Changes to a Minibinder Against a MoaD/ThiS Family Protein, with Their Predicted Effects

The target is a bacterial MoaD/ThiS family protein, and the binder is a 94-residue minibinder.

Target sequence: MLKWQWLIDMKITIKLFAKLQEGRFDVRDVEIKKTITIDAIRKNLKISKKEKLVILINGKHAELHNKVKDGDVIAIFPQIGGG
Starting binder sequence: HHEKLTEKDKRAIRQLYRLYDTIYDMLFNVRNDKEDEKEYEFLIRILNNILYFLEEIEKKSKNKRVKRLVKKIKKFAKKVMKEVEKKLKEAEKQ

Computed backbone of the complex, before any changes:
Amino acid sequence: MLKWQWLIDMKITIKLFAKLQEGRFDVRDVEIKKTITIDAIRKNLKISKKEKLVILINGKHAELHNKVKDGDVIAIFPQIGGG
Amino acid sequence: HHEKLTEKDKRAIRQLYRLYDTIYDMLFNVRNDKEDEKEYEFLIRILNNILYFLEEIEKKSKNKRVKRLVKKIKKFAKKVMKEVEKKLKEAEKQ
């Protein structure tokens, strides 16, 4: 059981771009205790559901329902439509 | 004489390096993994989104270092887009 808790301790990197950085950060390493979805990250960052997002996990397209794993690099952009 | 770096210029430069890293990750995956047509289509749309953002950064900055970095990253993004388009075309034949 302790080895399970050790293996569940994960580090992810979150990169925010454009206006998403305002009042937040550009890059942050985050330690999480269990796998979570991208939507959980969005909620934690207080990014509105109305914000149209472009999301990559390790350079591959991702959706809000996708889960992150240890070592993942998550890049989040607004869908650009005028700045 | 050299232009002074504002805080906005420094933030732009950091964003530009992060964009480069993201585009590099996309290229790495495209070269090392076989994907389906849908993934390649998404990557093309993401690269167009990135190119639009790069142009906005370039237009808003008067700093020569920022403008030069934008030009380099746009060139790289366009190169990656061409590789993804080639992969998409190959995937469409199957």
């Amino acid at each position: 059981m302790l080895k399970w808790q050790w293996l569940i301790d994960m580090k992810i990197t979150i990169k925010l771009f454009a206006k998403l950085q305002e009042g937040r950060f550009d890059v942050r390493d985050v330690e999480i205790k269990k796998t979570i979805t991208i939507d959980a990250i969005r909620k934690n960052l207080k990014i509105s559901k109305k914000e149209k997002l472009v999301i990559l996990i390790n350079g591959k397209h991702a959706e809000l329902h996708n889960k992150v794993k240890d070592g993942d690099v998550i890049a989040i952009f607004p869908q650009i439509g005028g700045g | 004489h050299h232009e002074k770096l504002t805080e906005k210029d420094k933030r732009a430069i950091r964003q530009l390096y992060r964009l480069y890293d993201t585009i590099y990750d996309m290229l790495f995956n495209v070269r090392n993994d076989k994907e389906d047509e849908k993934e390649y289509e998404f990557l093309i749309r993401i690269l167009n989104n990135i190119l639009y953002f790069l142009e906005e950064i370039e237009k808003k900055s008067k700093n020569k270092r920022v403008k030069r970095l934008v030009k380099k990253i746009k060139k790289f993004a366009k190169k990656v887009m061409k590789e993804v388009e080639k992969k998409l075309k190959e995937a469409e034949k199957q």

Every effect reported here rests on how a structure prediction model rates the interface, so structures and outcomes alike are computed, not measured.

Problem: The first incumbent is the starting design. Residue 46 lies in the binder's helix 2. Indicate whether I46T raises, lowers, or preserves predicted binding to the target.

Solution: Raises it, by a plain margin in the prediction. Ile46 packs against the target's Val54, Leu56 and His61, while Thr46 keeps only the contact with Val54. The change gives up greasy surface for a smaller, more polar side chain, and the listed contacts don't explain why that helps. What can be said is that a large hydrophobic residue doesn't appear to be needed here. I46T is carried forward.

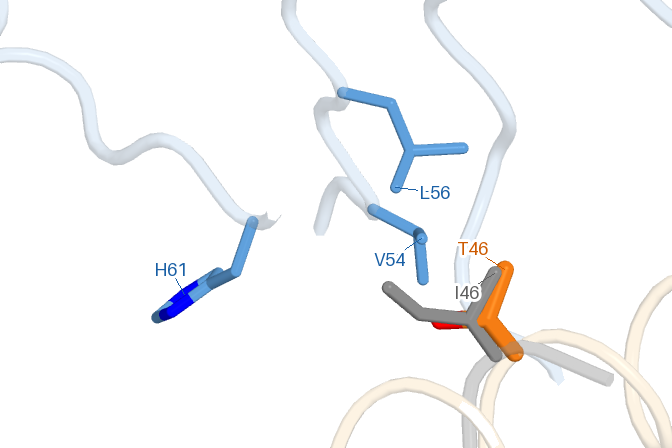
Close-up of I46T, with the old side chain in gray, the new one in orange and the target's Val54, Leu56 and His61 in blue. Here and below, any dashes link polar atoms that lie close in one sampled model; the text goes by what most predictions agree on, which may be fewer bonds.

Problem: The incumbent now carries Thr46. Would the binder be expected to bind better or worse after N49L, one helical turn further along helix 2?

Solution: Better, plainly so in the prediction. Asn49 uses its side chain to hydrogen-bond to the backbone of the target's Pro78 and Ile80, and it also touches Ile80. Leu49 gives up those hydrogen bonds and packs on Val54, Phe77 and Ile80 instead. The likely reason is that a greasy side chain suits a greasy patch better than an amide does. Elsewhere, the binder's Gln15 loses a hydrogen bond to the backbone of Ala18, evidently at no great cost. N49L joins I46T in the incumbent.

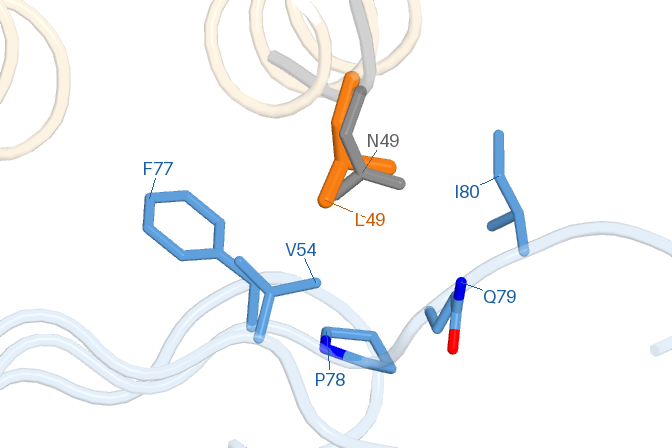
Close-up of N49L with the target's Val54, Phe77, Pro78, Gln79 and Ile80.

Problem: Residue 39 sits near the start of helix 2. How is predicted binding affected by E39Y?

Solution: Negatively, and by a large margin. In the incumbent, the side chain of Glu39 hydrogen-bonds to the backbone of the target's His61 and packs on that residue. Tyr39 moves its attention to the neighbors, with a hydrogen bond to the backbone of Gly59 and packing on Lys60. Meanwhile the binder's Met26 loses Gly59 and Thr46 loses Leu56. It seems that the bulkier aromatic ring can't stand in for the acid without disturbing the contacts around it. Glu39 stays.

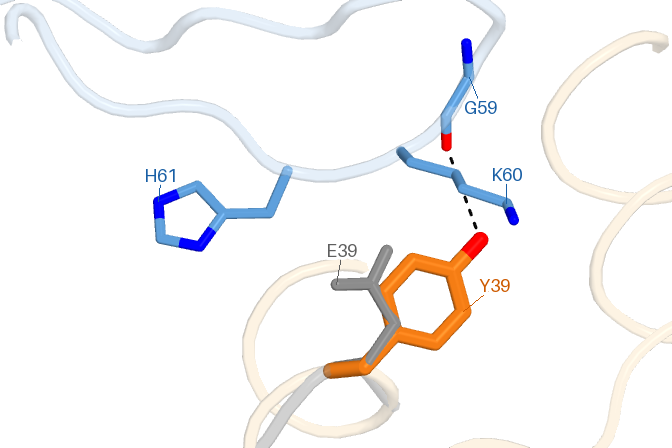
Close-up of E39Y with the target's Gly59, Lys60 and His61.

Problem: Leu49 in helix 2 is itself a recent arrival. Indicate whether L49A raises, lowers, or preserves predicted binding.

Solution: Lowers it, and the predicted drop is large. Leu49 reaches Val54, Phe77 and Ile80 on the target; Ala49 touches only Ile80, and Thr46 also loses Leu56. Alanine is still nonpolar, so the probable fault is size: the side chain is too short to cover the patch. The incumbent keeps Leu49.

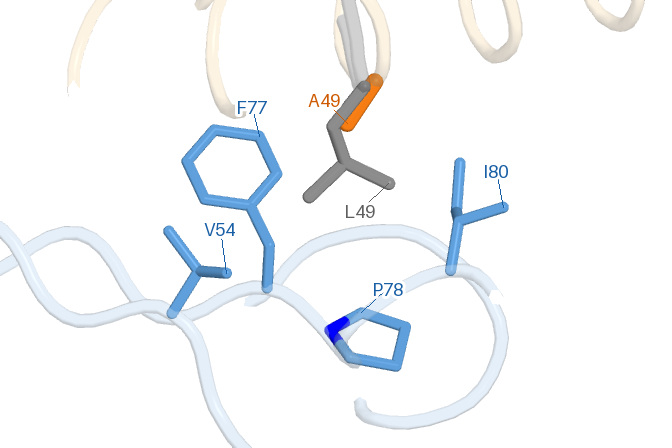
Close-up of L49A with the target's Val54, Phe77, Pro78 and Ile80.

Problem: Two changes in helix 2 arrive together, L43D and R45Y. Would the binder be predicted to bind better or worse with both?

Solution: Worse, apparently, and by a wide margin. In the incumbent, Leu43 only grazes the target's Leu56 and Gly59, and Arg45 has no lasting contact with the target. With both changes made, the model no longer places the binder reliably, so there are no new contacts to read. A charged Asp43 near Leu56 is a plausible source of trouble, but this round can't separate it from Tyr45. Neither change is kept.

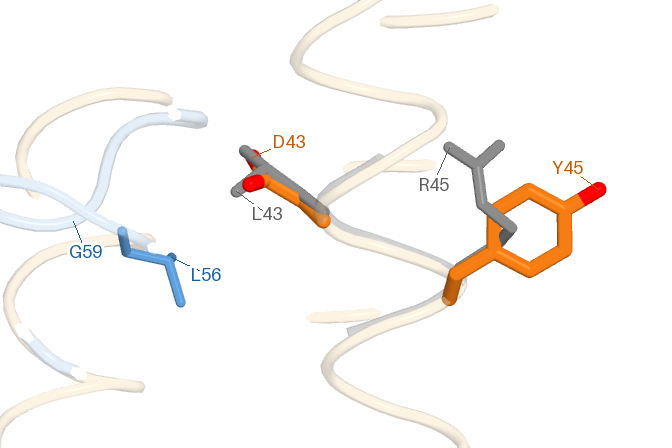
Close-up of L43D and R45Y, the variant laid onto the earlier design's pose, with the target's Leu56 and Gly59.

Problem: Residue 19 is in the middle of helix 1. How is predicted binding affected by L19I?

Solution: It isn't, really; the two designs come out about level. Leu19 packs on the target's Phe17 and Phe77, and Ile19 holds on to Phe17 alone. Gln15 regains its side-chain hydrogen bond to the backbone of Ala18. The two residues are equally greasy and alike in size, which probably accounts for the small effect. With no predicted gain, Leu19 remains.

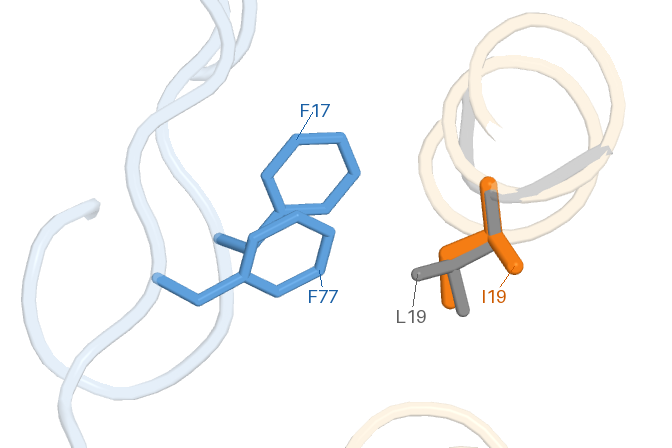
Close-up of L19I with the target's Phe17 and Phe77.

Problem: Residue 35 lies in the loop between helices 1 and 2. Indicate whether E35V raises, lowers, or preserves predicted binding.

Solution: Lowers it, plainly though not drastically. Glu35 forms a salt bridge with the target's Lys60, and Val35 has no steady contact with the target at all. The backbone of the binder's Lys34 picks up a hydrogen bond to Lys60, but Glu39 loses its own to the backbone of His61. A negative side chain is a natural partner for a lysine and valine is not, so the lost charge pair may be part of the cost. The incumbent stands.

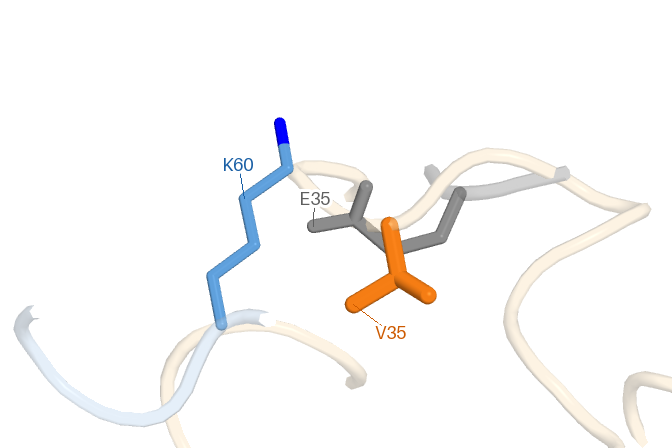
Close-up of E35V with the target's Lys60.

Problem: D25S, in helix 1, comes together with E39K, in helix 2. Would the binder be predicted to bind better or worse?

Solution: Worse, and heavily so. Residue 25 hardly changes its role, since Asp25 and Ser25 both just brush the target's Asn58 and Gly59. Residue 39 changes a great deal: Glu39 has its hydrogen bond to the backbone of His61 and its packing there, and Lys39 finds no steady contact. Thr46 also loses Leu56, while Arg18 gains a contact with Asp26. Loss of the acid at 39 is the likelier cause, as E39Y also does badly there, but the pair isn't separated. Both changes are dropped.

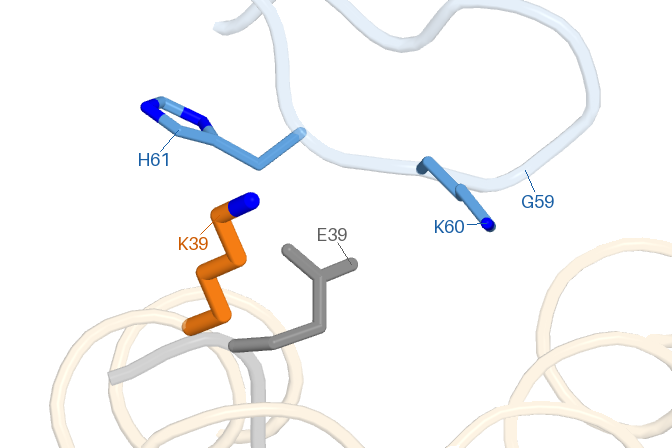
Close-up of E39K with the target's Gly59, Lys60 and His61.

Problem: M26E, in helix 1, and F42W, in helix 2, are made at once. How is predicted binding affected?

Solution: Negatively, with a large predicted loss. Met26 packs on the target's Leu56 and Gly59, and Phe42 packs on Val54, Leu56 and His61. After the changes the model offers no dependable placement for either new residue. Putting a charged glutamate where methionine meets Leu56 looks costly, but Trp42 is larger than the phenylalanine it replaces and may contribute too. Met26 and Phe42 are both retained.

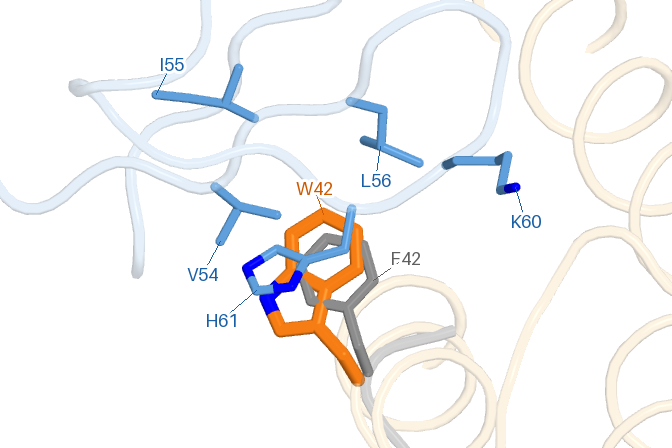
Close-up of F42W, the variant laid onto the earlier design's pose, with the target's Val54, Ile55, Leu56, Lys60 and His61.

Problem: Position 49 comes up again. Indicate whether L49E raises, lowers, or preserves predicted binding.

Solution: Lowers it, by a large margin. Glu49 does find partners, hydrogen-bonding through its side chain to the backbone of the target's Ile80 and Gly81. In exchange, the packing of Leu49 on Val54, Phe77 and Ile80 disappears, and Thr46 loses Leu56. The inference is that hydrogen bonds don't repay a charge placed beside so greasy a patch. Taken with Asn49 and Ala49, this suggests that the site wants a side chain both nonpolar and large. Leu49 holds its place.

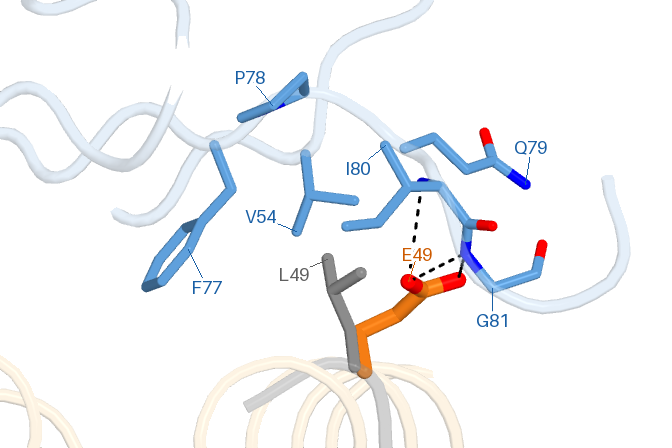
Close-up of L49E with the target's Val54, Phe77, Pro78, Gln79, Ile80 and Gly81.

Problem: Thr22 sits in helix 1, one turn before Met26. Would the binder be predicted to bind better or worse after T22Y?

Solution: Worse, by a wide margin, although the new residue touches more of the target. Thr22 packs on Phe77 alone; Tyr22 reaches Leu56, Ala75 and Phe77. The price appears among its neighbors, as Met26 loses both Leu56 and Gly59, and Glu39 no longer packs on His61. Tyrosine is much larger than threonine, so it probably crowds out contacts that matter more. Thr22 stays in the incumbent.

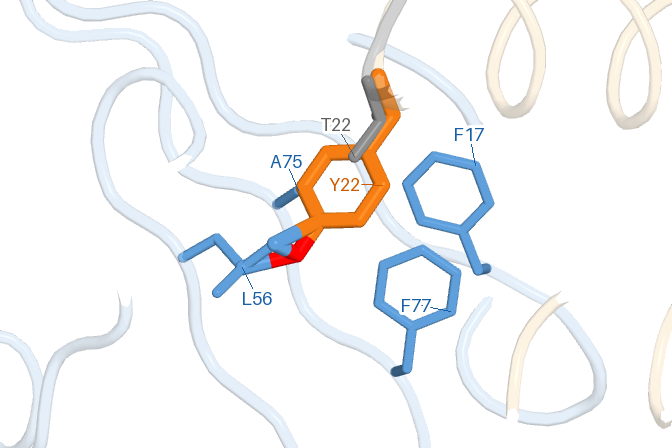
Close-up of T22Y with the target's Phe17, Leu56, Ala75 and Phe77.

Problem: Q15Y, in helix 1, is paired with F53E, in helix 2. How is predicted binding affected?

Solution: It isn't, noticeably. Gln15 only grazes Phe17, Ala18 and Gln21, whereas Tyr15 packs on Phe17 and Gln21 and hydrogen-bonds to the backbone of Ala18. Phe53 packs on Ala18, Phe77, Pro78 and Ile80, whereas Glu53 scarcely meets the first two. Arg18 gains contacts with Gln21 and Asp26, while Arg14 loses its salt bridge with Asp26. Gains at one end may offset losses at the other, but nothing here isolates either change. The incumbent is unchanged.

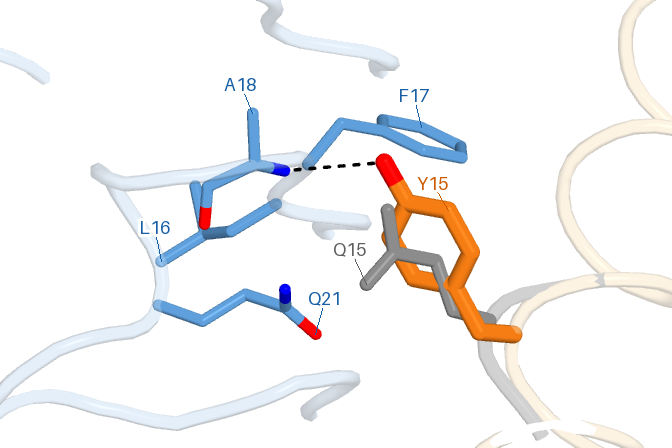
Close-up of Q15Y with the target's Leu16, Phe17, Ala18 and Gln21.

Problem: R18M, in helix 1, is combined with R45Y, in helix 2, the latter seen earlier alongside L43D. Indicate whether the pair raises, lowers, or preserves predicted binding.

Solution: Raises it, by a plain margin in the prediction. Arg18 packs on the target's Lys15, Phe17 and Val27; Met18 keeps all three and adds Asp26. Arg45 has no steady contact, and Tyr45 packs on Val54. Uncharged methionine plausibly suits Phe17 and Val27, and it removes a positive charge from beside Lys15. The credit can't be divided between the two changes. Still, Tyr45 is evidently tolerated here, which turns suspicion for the earlier failure toward Asp43. Both R18M and R45Y are carried forward.

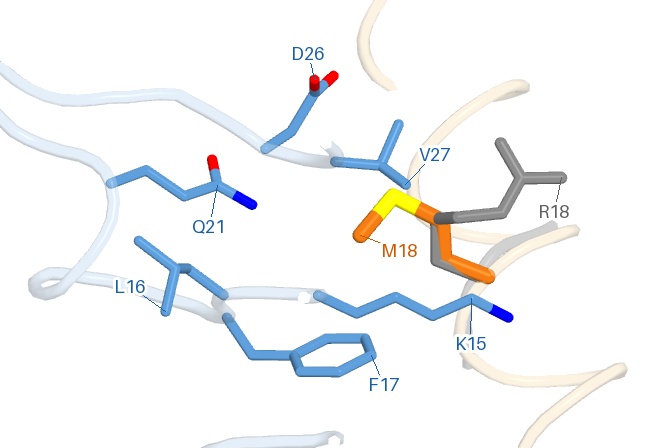
Close-up of R18M with the target's Lys15, Leu16, Phe17, Gln21, Asp26 and Val27.

Problem: The incumbent now has Met18, Tyr45, Thr46 and Leu49. Would it be predicted to bind better or worse after D25M, in helix 1, together with F53Q, in helix 2?

Solution: Neither; it should be similar. Asp25 packs on the target's Asn58, and Met25 adds Val73. Phe53 packs on Ala18, Phe77, Pro78 and Ile80, while Gln53 keeps Ala18, gains Phe17 and loses the rest. Gln15 also picks up a hydrogen bond to Asp26. This is the second time a polar residue at 53 costs little overall, though each time with a partner change that may be compensating. Neither change is adopted.

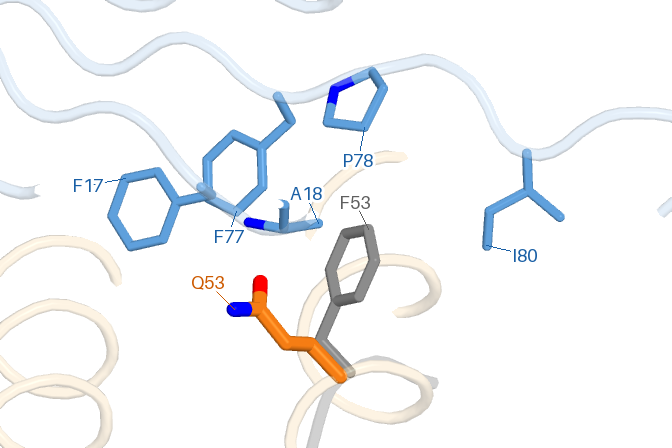
Close-up of F53Q with the target's Phe17, Ala18, Phe77, Pro78 and Ile80.

Problem: E35L, in the loop, is made with F42L, in helix 2. How is predicted binding affected?

Solution: Hardly at all. Glu35 gives up its salt bridge with the target's Lys60, and Leu35 only skims that residue. Phe42 packs on Val54, Leu56 and His61, and Leu42 keeps just His61. Two sets of contacts shrink, yet the prediction barely moves, and the contacts don't explain why. The result also tempers the lesson of E35V: losing the salt bridge need not always be costly. Glu35 and Phe42 stay.

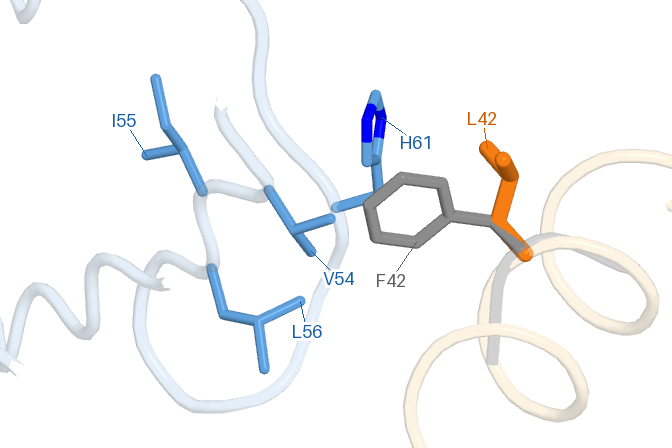
Close-up of F42L with the target's Val54, Ile55, Leu56 and His61.

Problem: Residue 11 lies toward the start of helix 1. Indicate whether R11K raises, lowers, or preserves predicted binding.

Solution: Preserves it, near enough. Arg11 has no steady contact with the target, and Lys11 merely brushes Gln21. The positive charge is the same before and after, and the position sits at the margin of the interface, so a small effect is unsurprising. Arg11 remains.

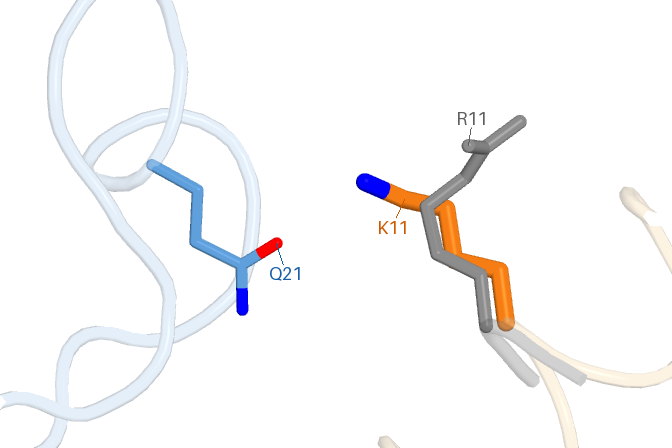
Close-up of R11K with the target's Gln21.

The best design overall is therefore the incumbent carrying I46T, N49L, R18M and R45Y, and it is predicted to bind far better than the starting design.

Final binder sequence: HHEKLTEKDKRAIRQLYMLYDTIYDMLFNVRNDKEDEKEYEFLIYTLNLILYFLEEIEKKSKNKRVKRLVKKIKKFAKKVMKEVEKKLKEAEKQ

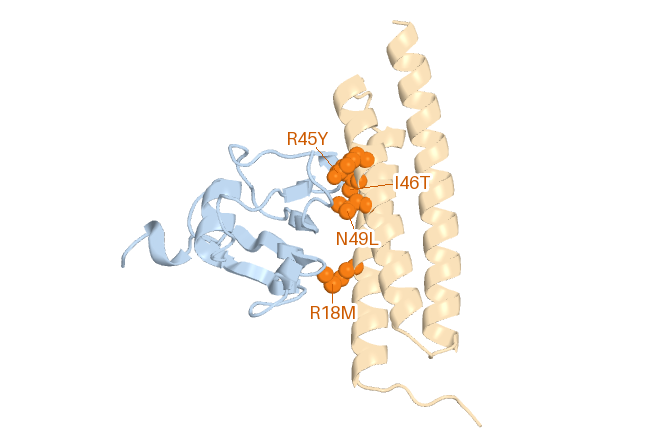
The whole final complex, with the target in pale blue, the binder in pale orange and the side chains that differ from the start as orange spheres.

What does this target want from a binder? The predictions favor a greasy center with well-placed polar contacts around it. Position 49 gives the clearest lesson: facing the target's Val54, Phe77 and Ile80, leucine is favored over asparagine, alanine and glutamate, so the side chain should be both nonpolar and large. Size is not welcome everywhere, however. Position 22, against Phe77, favors a small threonine over tyrosine, and position 46, beside Val54, favors threonine over isoleucine. Position 19, against Phe17, accepts either leucine or isoleucine.

At position 39 the predictions favor keeping glutamate, whose side chain hydrogen-bonds to the backbone of His61; tyrosine does badly there, and so does lysine, though only in company with another change. An acid at 35 can pair with Lys60 and seems worth keeping, but the evidence is mixed. Methionine at 18 and tyrosine at 45 are favored as a pair, with their separate shares unknown. Position 53 seems forgiving of polar residues, again only in paired tests.

The things to avoid are charge set against the greasy center, as with Glu49 and perhaps Asp43 and Glu26, and bulk that pushes neighboring side chains off the target, as Tyr22 appears to do. A new contact is worth having only if it doesn't cost better ones nearby.